# A minibinder for a Xanthomonadales molybdenum cofactor guanylyltransferase

The surface in question comprises a helix, a β-strand and their adjoining loops on the molybdenum cofactor guanylyltransferase of a Xanthomonadales bacterium. It mixes acidic side chains with nonpolar ones. The structures and binding effects described here may be plausible, but all are computed and none is measured.

Target sequence: MQMNTGKPAGVILAGGQSRRMGVKRKAFLELGGRTLLARVIDILRPGVEPLLLSSETATDDFNDYGLPVIADLVPRFSGPLGGLYSALEHLSGAGFDGGLVLCPCDAPFVPDNLVQVLLDAGQDDRTKPVVVSYQGVLQPTFTLWQGSHLPLIREAVLDRGLGGLKQMLSLMPHTVVEWIPTEPSPFFNINTPADLEAATLWLDRTGA

Starting binder, 73 residues: MEELLRKIKEALKDLKEGEERIVAAPISPSELSEEDMRRILEETGFAFRIKDESKGKDYYIKIFANGKNKELQ

In silico complex, binder last:
Amino acid sequence: MQMNTGKPAGVILAGGQSRRMGVKRKAFLELGGRTLLARVIDILRPGVEPLLLSSETATDDFNDYGLPVIADLVPRFSGPLGGLYSALEHLSGAGFDGGLVLCPCDAPFVPDNLVQVLLDAGQDDRTKPVVVSYQGVLQPTFTLWQGSHLPLIREAVLDRGLGGLKQMLSLMPHTVVEWIPTEPSPFFNINTPADLEAATLWLDRTGA
Amino acid sequence: MEELLRKIKEALKDLKEGEERIVAAPISPSELSEEDMRRILEETGFAFRIKDESKGKDYYIKIFANGKNKELQ
Repeated sequence: MQMNTGKPAGVILAGGQSRRMGVKRKAFLELGGRTLLARVIDILRPGVEPLLLSSETATDDFNDYGLPVIADLVPRFSGPLGGLYSALEHLSGAGFDGGLVLCPCDAPFVPDNLVQVLLDAGQDDRTKPVVVSYQGVLQPTFTLWQGSHLPLIREAVLDRGLGGLKQMLSLMPHTVVEWIPTEPSPFFNINTPADLEAATLWLDRTGA
Repeated sequence: MEELLRKIKEALKDLKEGEERIVAAPISPSELSEEDMRRILEETGFAFRIKDESKGKDYYIKIFANGKNKELQ
């Protein structure tokens, strides 16, 4: 049937390109000698089973990481919701009925307790996804979903052509976890060379 | 403790009576003295329940704002 160890599945949104950064894939940018993707994998892997990578298209680029890659089922509508949709269909088809923790590849300071906090926050009402909020701003790529959400997400992607996670969350009740600020900002994303420089300086000061 | 209390108050500043909010705060339940708990209650005016997290570095507090807990006014 399934190999559920009581852990949710983990899905890392890995498919973003970064032409503005001068590299073909943001996931492979290095911070302190390690790729952004490797850092996120190390944080999530202990708390999830399976751990999957989401990419817009089928690719061999991630082979060195030894993780399954789920390509978007509907590439034309390929925003991050398409990646979530495709991962949920894959897990449903494999008979998995646990939760799914979604995390981006470009957040190198993601907290090591993210999975546990999301699971604990979701225990009281599994009909709702869980989303992180930081300083009052939703962080839609840091979320917990359930297989029971698949029908509504499928409708949103296939029938309405929606691609955005925040837009999806606005269509359904959801539980919000307000994360108390810490240094560095745990949900800081690397989007520009300036972001990478800032992250590098912080890492050098803390020795991480 | 003072910095944490300030951050909790900021995270709750727009919470309305009868609403619930889950706050993830970086403190172990074992590091909260009875005085710390009393101060959080007094400063925020909200009841709270501390969820014992795993052995990670960060913990969270589940905070309830409602009229049932008069100590939270």

Every mutation is in the binder, and each mutant is built on and compared with the running best. That is initially the starting design, which has no reliable pose on the target.

## 1. Position 4

The first mutant has glutamine in place of Leu4, in the first helix, where no contacts can be assigned. Predicted binding is essentially unchanged. The pose stays uncertain, and the mutation is not kept.

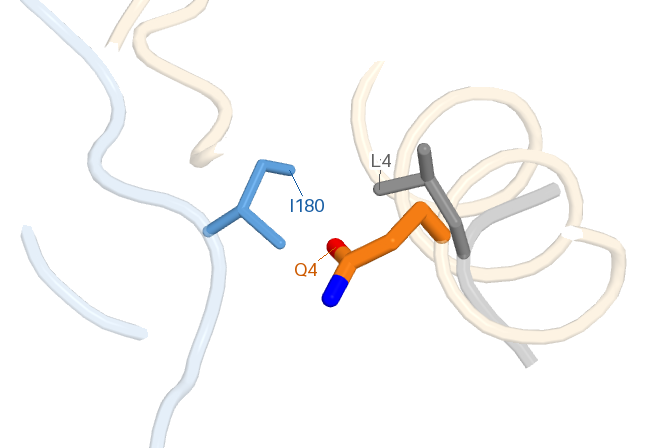
Glutamine in place of Leu4 beside target Ile180, with the old side chain gray, the new one orange and target residues blue. These views use one predicted model apiece and draw its polar contacts as dashes; the text follows the consensus of the predictions, so the two can differ.

## 2. Positions 8 and 24

Valine in place of Ile8, in the first helix, comes with serine in place of Ala24, in the first strand. Neither original residue has a known partner. The mutant underperforms in silico and still lacks a dependable pose. Serine's polarity or the smaller valine might disturb packing, but no contacts support either idea.

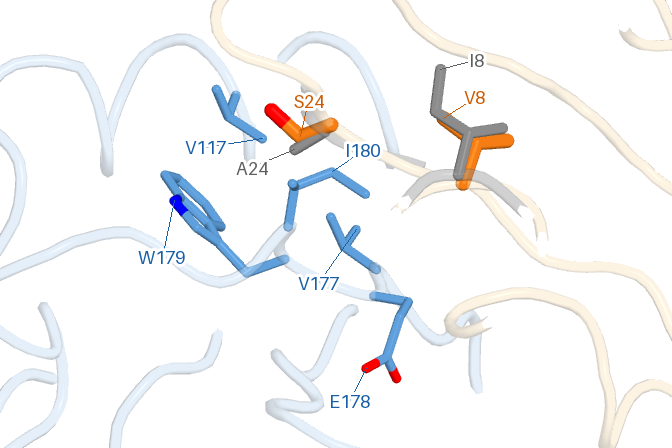
Valine in place of Ile8 and serine in place of Ala24, with target Val117 and Val177 to Ile180.

## 3. Positions 8, 11 and 51

This mutant has valine in place of Ile8 and isoleucine in place of Ala11 in the first helix, plus isoleucine in place of Lys51 in the second strand. The old contacts are unknown. It is predicted to bind more weakly, with no trustworthy pose to show why.

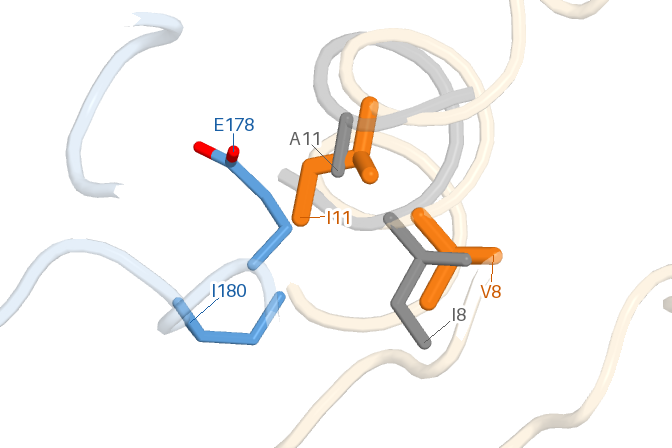
Isoleucine in place of Ala11 and valine in place of Ile8, near target Glu178 and Ile180.

## 4. Positions 7 and 11

The first helix takes glutamate in place of Lys7 and glutamine in place of Ala11, neither with established contacts. Together they underperform in silico. Docking remains unresolved, and the effects of charge reversal and added bulk cannot be separated.

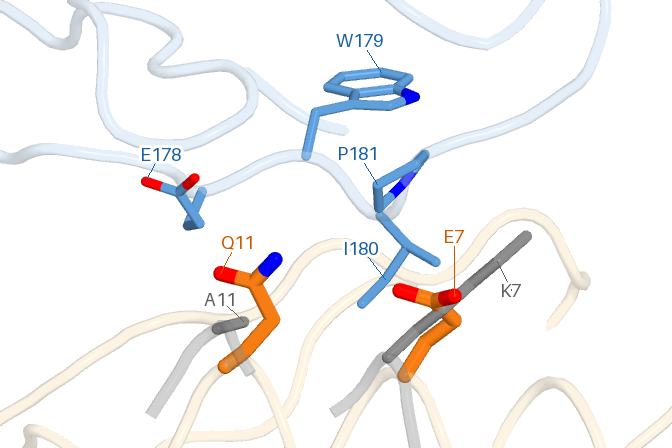
Glutamine in place of Ala11 and glutamate in place of Lys7, with target Glu178 to Pro181.

## 5. Positions 8 and 60

Proline in place of Ile8 is paired with histidine in place of Tyr60, in the third strand. Their original partners are undefined. The mutant is predicted to bind more weakly, again without a settled pose. Proline cannot donate a backbone hydrogen bond and may disrupt the first helix, though histidine could also contribute.

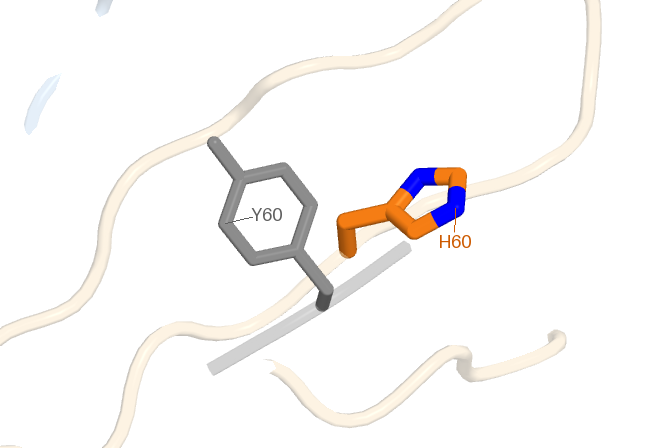
Histidine in place of Tyr60, with the old binder laid onto the new pose and no target residue close enough to draw.

## 6. Positions 58, 62 and 68

The third strand receives asparagine in place of Asp58 and serine in place of Lys62, and a loop receives aspartate in place of Lys68. None has assignable contacts. In silico, the mutant is on a par with the running best. Its placement is still uncertain, and it is set aside.

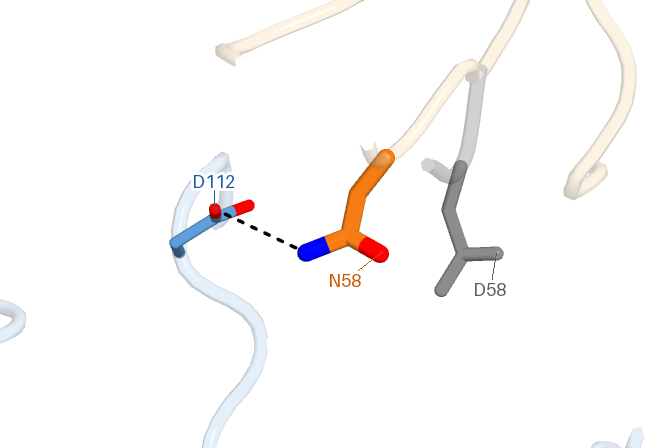
Asparagine in place of Asp58 near target Asp112, with the old binder laid onto the new pose.

## 7. Positions 4, 26 and 58

Arginine in place of Leu4 joins two strand mutations, alanine in place of Pro26 and proline in place of Asp58, all at sites without known partners. The combination underperforms in silico. No reliable pose emerges, but moving prolines within the strands could plausibly distort the sheet.

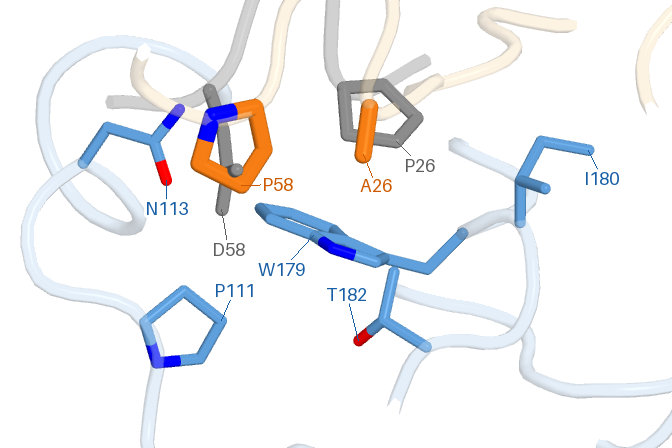
Alanine in place of Pro26 and proline in place of Asp58, with target Pro111, Asn113, Trp179, Ile180 and Thr182.

## 8. Positions 4, 25 and 26

Here methionine in place of Leu4 accompanies lysine in place of Ala25 and leucine in place of Pro26, both in the first strand. The old contacts are again undetermined. This mutant is predicted to bind more weakly, for reasons its uncertain pose cannot reveal. The starting design remains the running best.

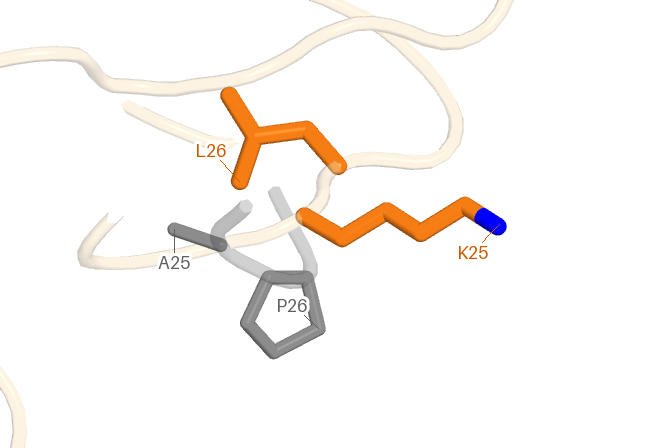
Leucine in place of Pro26 and lysine in place of Ala25, with the old binder laid onto the new pose and no target residue within drawing range.

## 9. Position 53

The mutation is alanine in place of Glu53, a residue with no assigned partner in the loop after the second strand. The mutant is predicted to bind more tightly and becomes the running best. An interface can now be described, although Ala53 makes no persistent contact in it. Removing a negative charge may ease the approach to an acidic region that includes target Asp120.

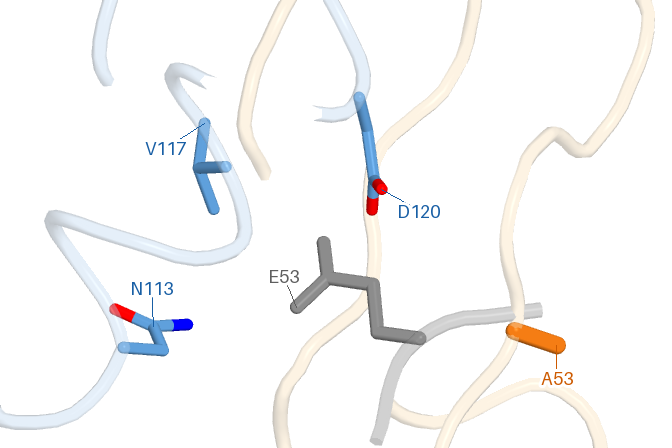
Alanine in place of Glu53, with target Asn113, Val117 and Asp120.

## 10. Position 58

Asparagine in place of Asp58 is now tried alone. The aspartate lies near the like charge of target Asp112, while resting against and hydrogen-bonding to target Asn113. Predicted binding hardly moves, so Asp58 stays. Asn58 still touches Asn113 but loses the hydrogen bond, which may cancel the relief from repulsion.

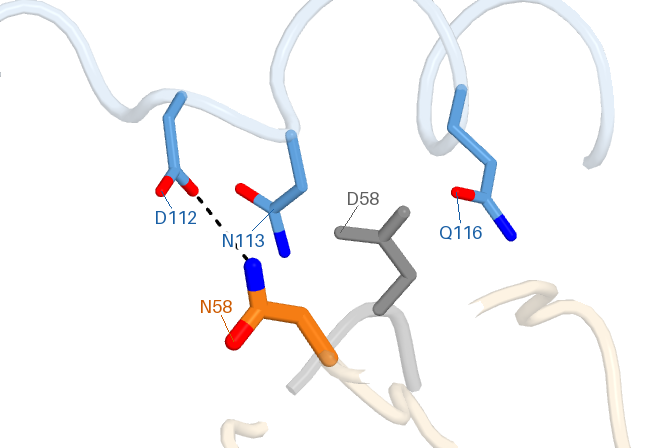
Asparagine in place of Asp58, with target Asp112, Asn113 and Gln116.

## 11. Position 60

This mutant carries tryptophan in place of Tyr60, which lies against target Val117 and Asp120 and hydrogen-bonds to the Asp120 backbone. It performs about as well as the running best in silico and is not adopted. Trp60 touches the same residues without the hydrogen bond, so its broader ring may compensate, or the bond may matter little.

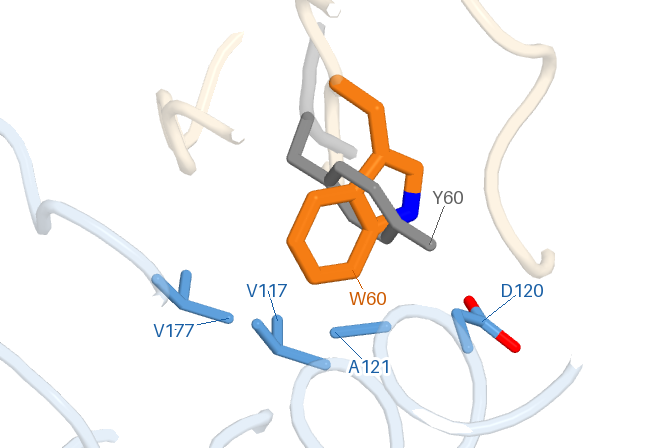
Tryptophan in place of Tyr60, with target Val117, Asp120, Ala121 and Val177.

## 12. Positions 7, 58 and 62

Glutamate in place of Lys7, asparagine in place of Asp58 and serine in place of Lys62 are combined. Lys7 rests on target Ile180 and Pro181 and hydrogen-bonds to the latter's backbone. Asp58 bonds to target Asn113 and sits near target Asp112, while Lys62 forms a salt bridge with target Asp124.

The mutant is predicted to bind far more tightly, and all three mutations enter the running best.

Glu7 keeps only the Ile180 contact, Asn58 hydrogen-bonds to Asp112, and Ser62 just grazes target Val117. Elsewhere, binder Ile22 gains backbone pairing with target Val176, binder Ala11 meets target Glu178, and the backbone of binder Ala53 bonds to Asn113. Binder Tyr60 leaves target Asp120. The binder seems to reseat itself, with fuller strand pairing outweighing the lost salt bridge. No single mutation can be credited: Asn58 alone was neutral, and the other two were never isolated.

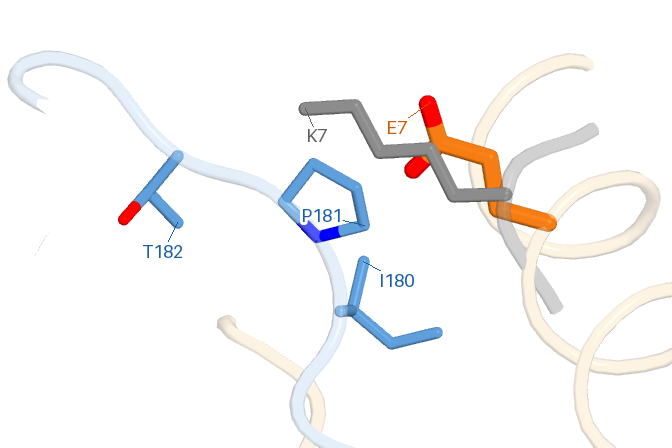
Glutamate in place of Lys7, with target Ile180, Pro181 and Thr182.

## 13. Position 60

Next comes glutamine in place of Tyr60, which now lies against target Asn113 and Trp179 and hydrogen-bonds to Trp179. The mutant underperforms by a wide margin in silico and is dropped. Gln60 reaches both residues but lacks that bond. Since tryptophan was tolerated earlier, the loss of a broad, rigid ring may matter in this setting, though the contacts only partly explain so large a fall.

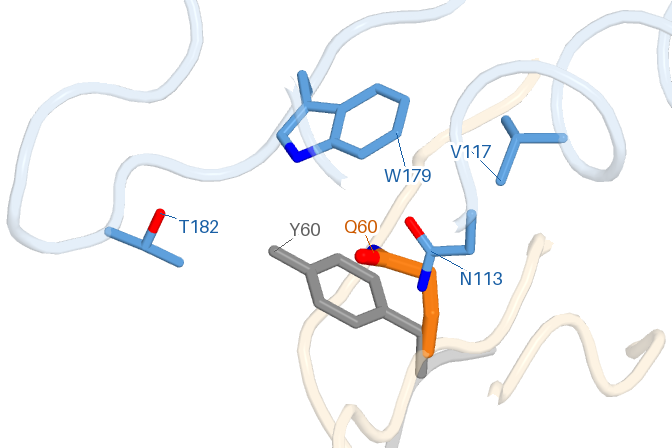
Glutamine in place of Tyr60, with target Asn113, Val117, Trp179 and Thr182.

## 14. Position 24

The first strand takes valine in place of Ala24, which touches target Trp179 and pairs through its backbone with target Glu178 and Ile180. Predicted binding is much the same, and Ala24 is retained. Val24 preserves those interactions and also reaches target Val117, but binder Tyr60 loses its hydrogen bond to Trp179. The gain and loss may balance.

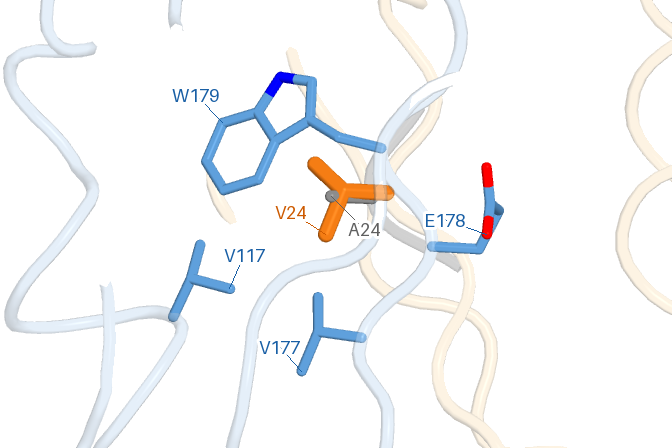
Valine in place of Ala24, with target Val117, Val177, Glu178 and Trp179.

## 15. Positions 22 and 24

Valine in place of Ala24 returns alongside valine in place of Ile22. The isoleucine sits against target Ala121 and Val177 and makes backbone hydrogen bonds to target Val176 and Glu178, while Ala24 continues the pairing beside target Trp179. This mutant outperforms the running best in silico and replaces it.

Val22 keeps the isoleucine's partners. As before, Val24 adds target Val117 and binder Tyr60 loses its bond to Trp179. Since Val24 alone was neutral, shortening residue 22 appears to make the difference, alone or in concert with it. Both valines suit a β-strand and may fit more evenly, although the contacts do not show how.

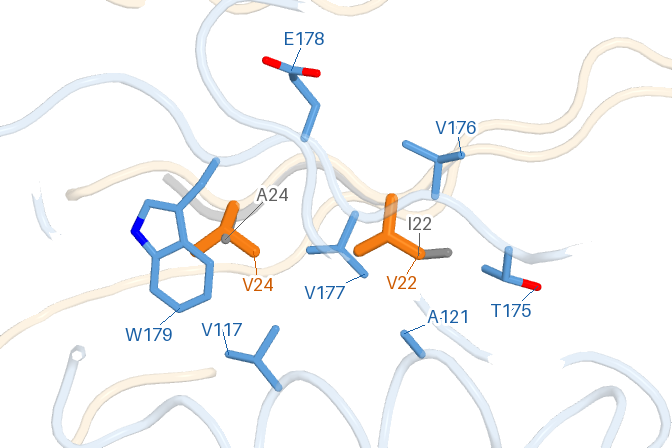
Valine in place of both Ile22 and Ala24, with target Val117, Ala121 and Thr175 to Trp179.

## 16. Positions 17, 20 and 60

Proline in place of loop residue Glu17 and leucine in place of first-strand Glu20 come with glutamine in place of Tyr60. Neither glutamate touches the target consistently, whereas Tyr60 rests on target Asn113 and Trp179. The mutant roughly matches the running best in silico and is not kept.

Pro17 makes no lasting contact, but Leu20 settles against target Asp124 and Thr175, and binder Arg21 meets target Val176. Gln60 hydrogen-bonds to Asn113 and touches Trp179. These additions may offset the missing ring, or glutamine may cost less now that the tyrosine's bond to Trp179 is already gone.

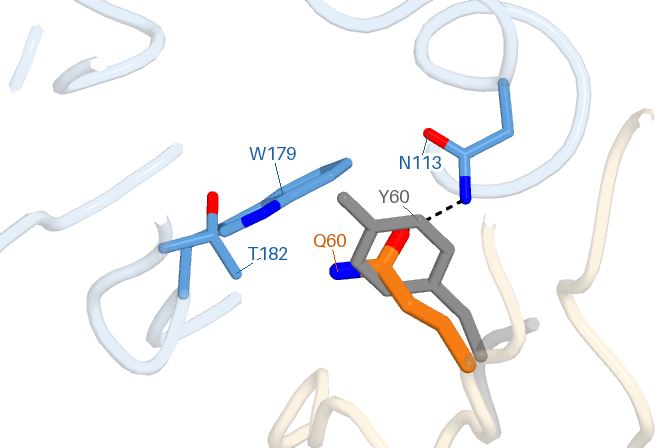
Glutamine in place of Tyr60, with target Asn113, Trp179 and Thr182.

## The best design

Mutant 15 is the best overall, carrying Glu7, Val22, Val24, Ala53, Asn58 and Ser62. It has a confident modelled interface and is predicted to bind far more tightly than the starting design.

Final sequence: MEELLREIKEALKDLKEGEERVVVAPISPSELSEEDMRRILEETGFAFRIKDASKGKNYYISIFANGKNKELQ

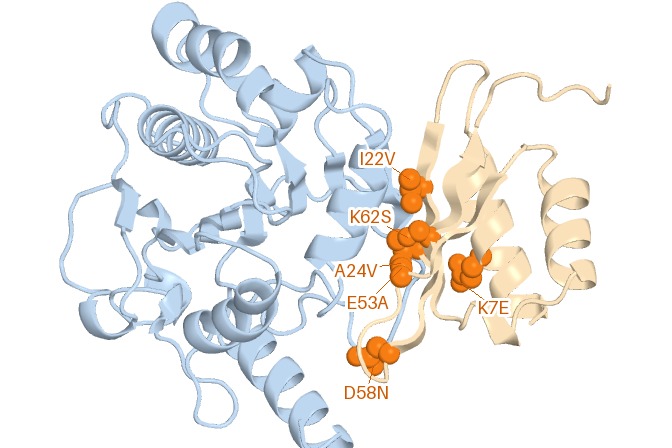
The final complex, with the target pale blue, the binder pale orange and side chains that differ from the start as orange spheres.

## What the target wants

The predictions favor a binder strand that pairs with the backbone of target Val176, Glu178 and Ile180. Compact, β-branched side chains suit binder positions 22 and 24 together, the first covering target Ala121 and Val177, the second target Val117 and Trp179. Binder Leu4, Glu7, Val23 and Pro26 surround target Ile180.

Along the target helix and its loops, the modelled interface combines aromatic packing with complementary charge. Binder Tyr60 lies on target Asn113 and Trp179, and binder Phe64 on target Asp120 and Ala121. Binder Arg49 and Lys51 form salt bridges with target Asp124 and Asp120, respectively, though neither was tested alone. Near target Asp112 and Asn113, the predictions favor alanine over glutamate at binder position 53, and a neutral hydrogen-bonding side chain at 58 as part of the combination with Glu7 and Ser62.

They argue against replacing the ring at binder position 60 with glutamine on its own and, more tentatively, against new prolines at 8 or 58. They also caution against discarding neutral mutations too soon, since Asn58 and Val24 each change little alone yet belong to combinations predicted to bind more tightly.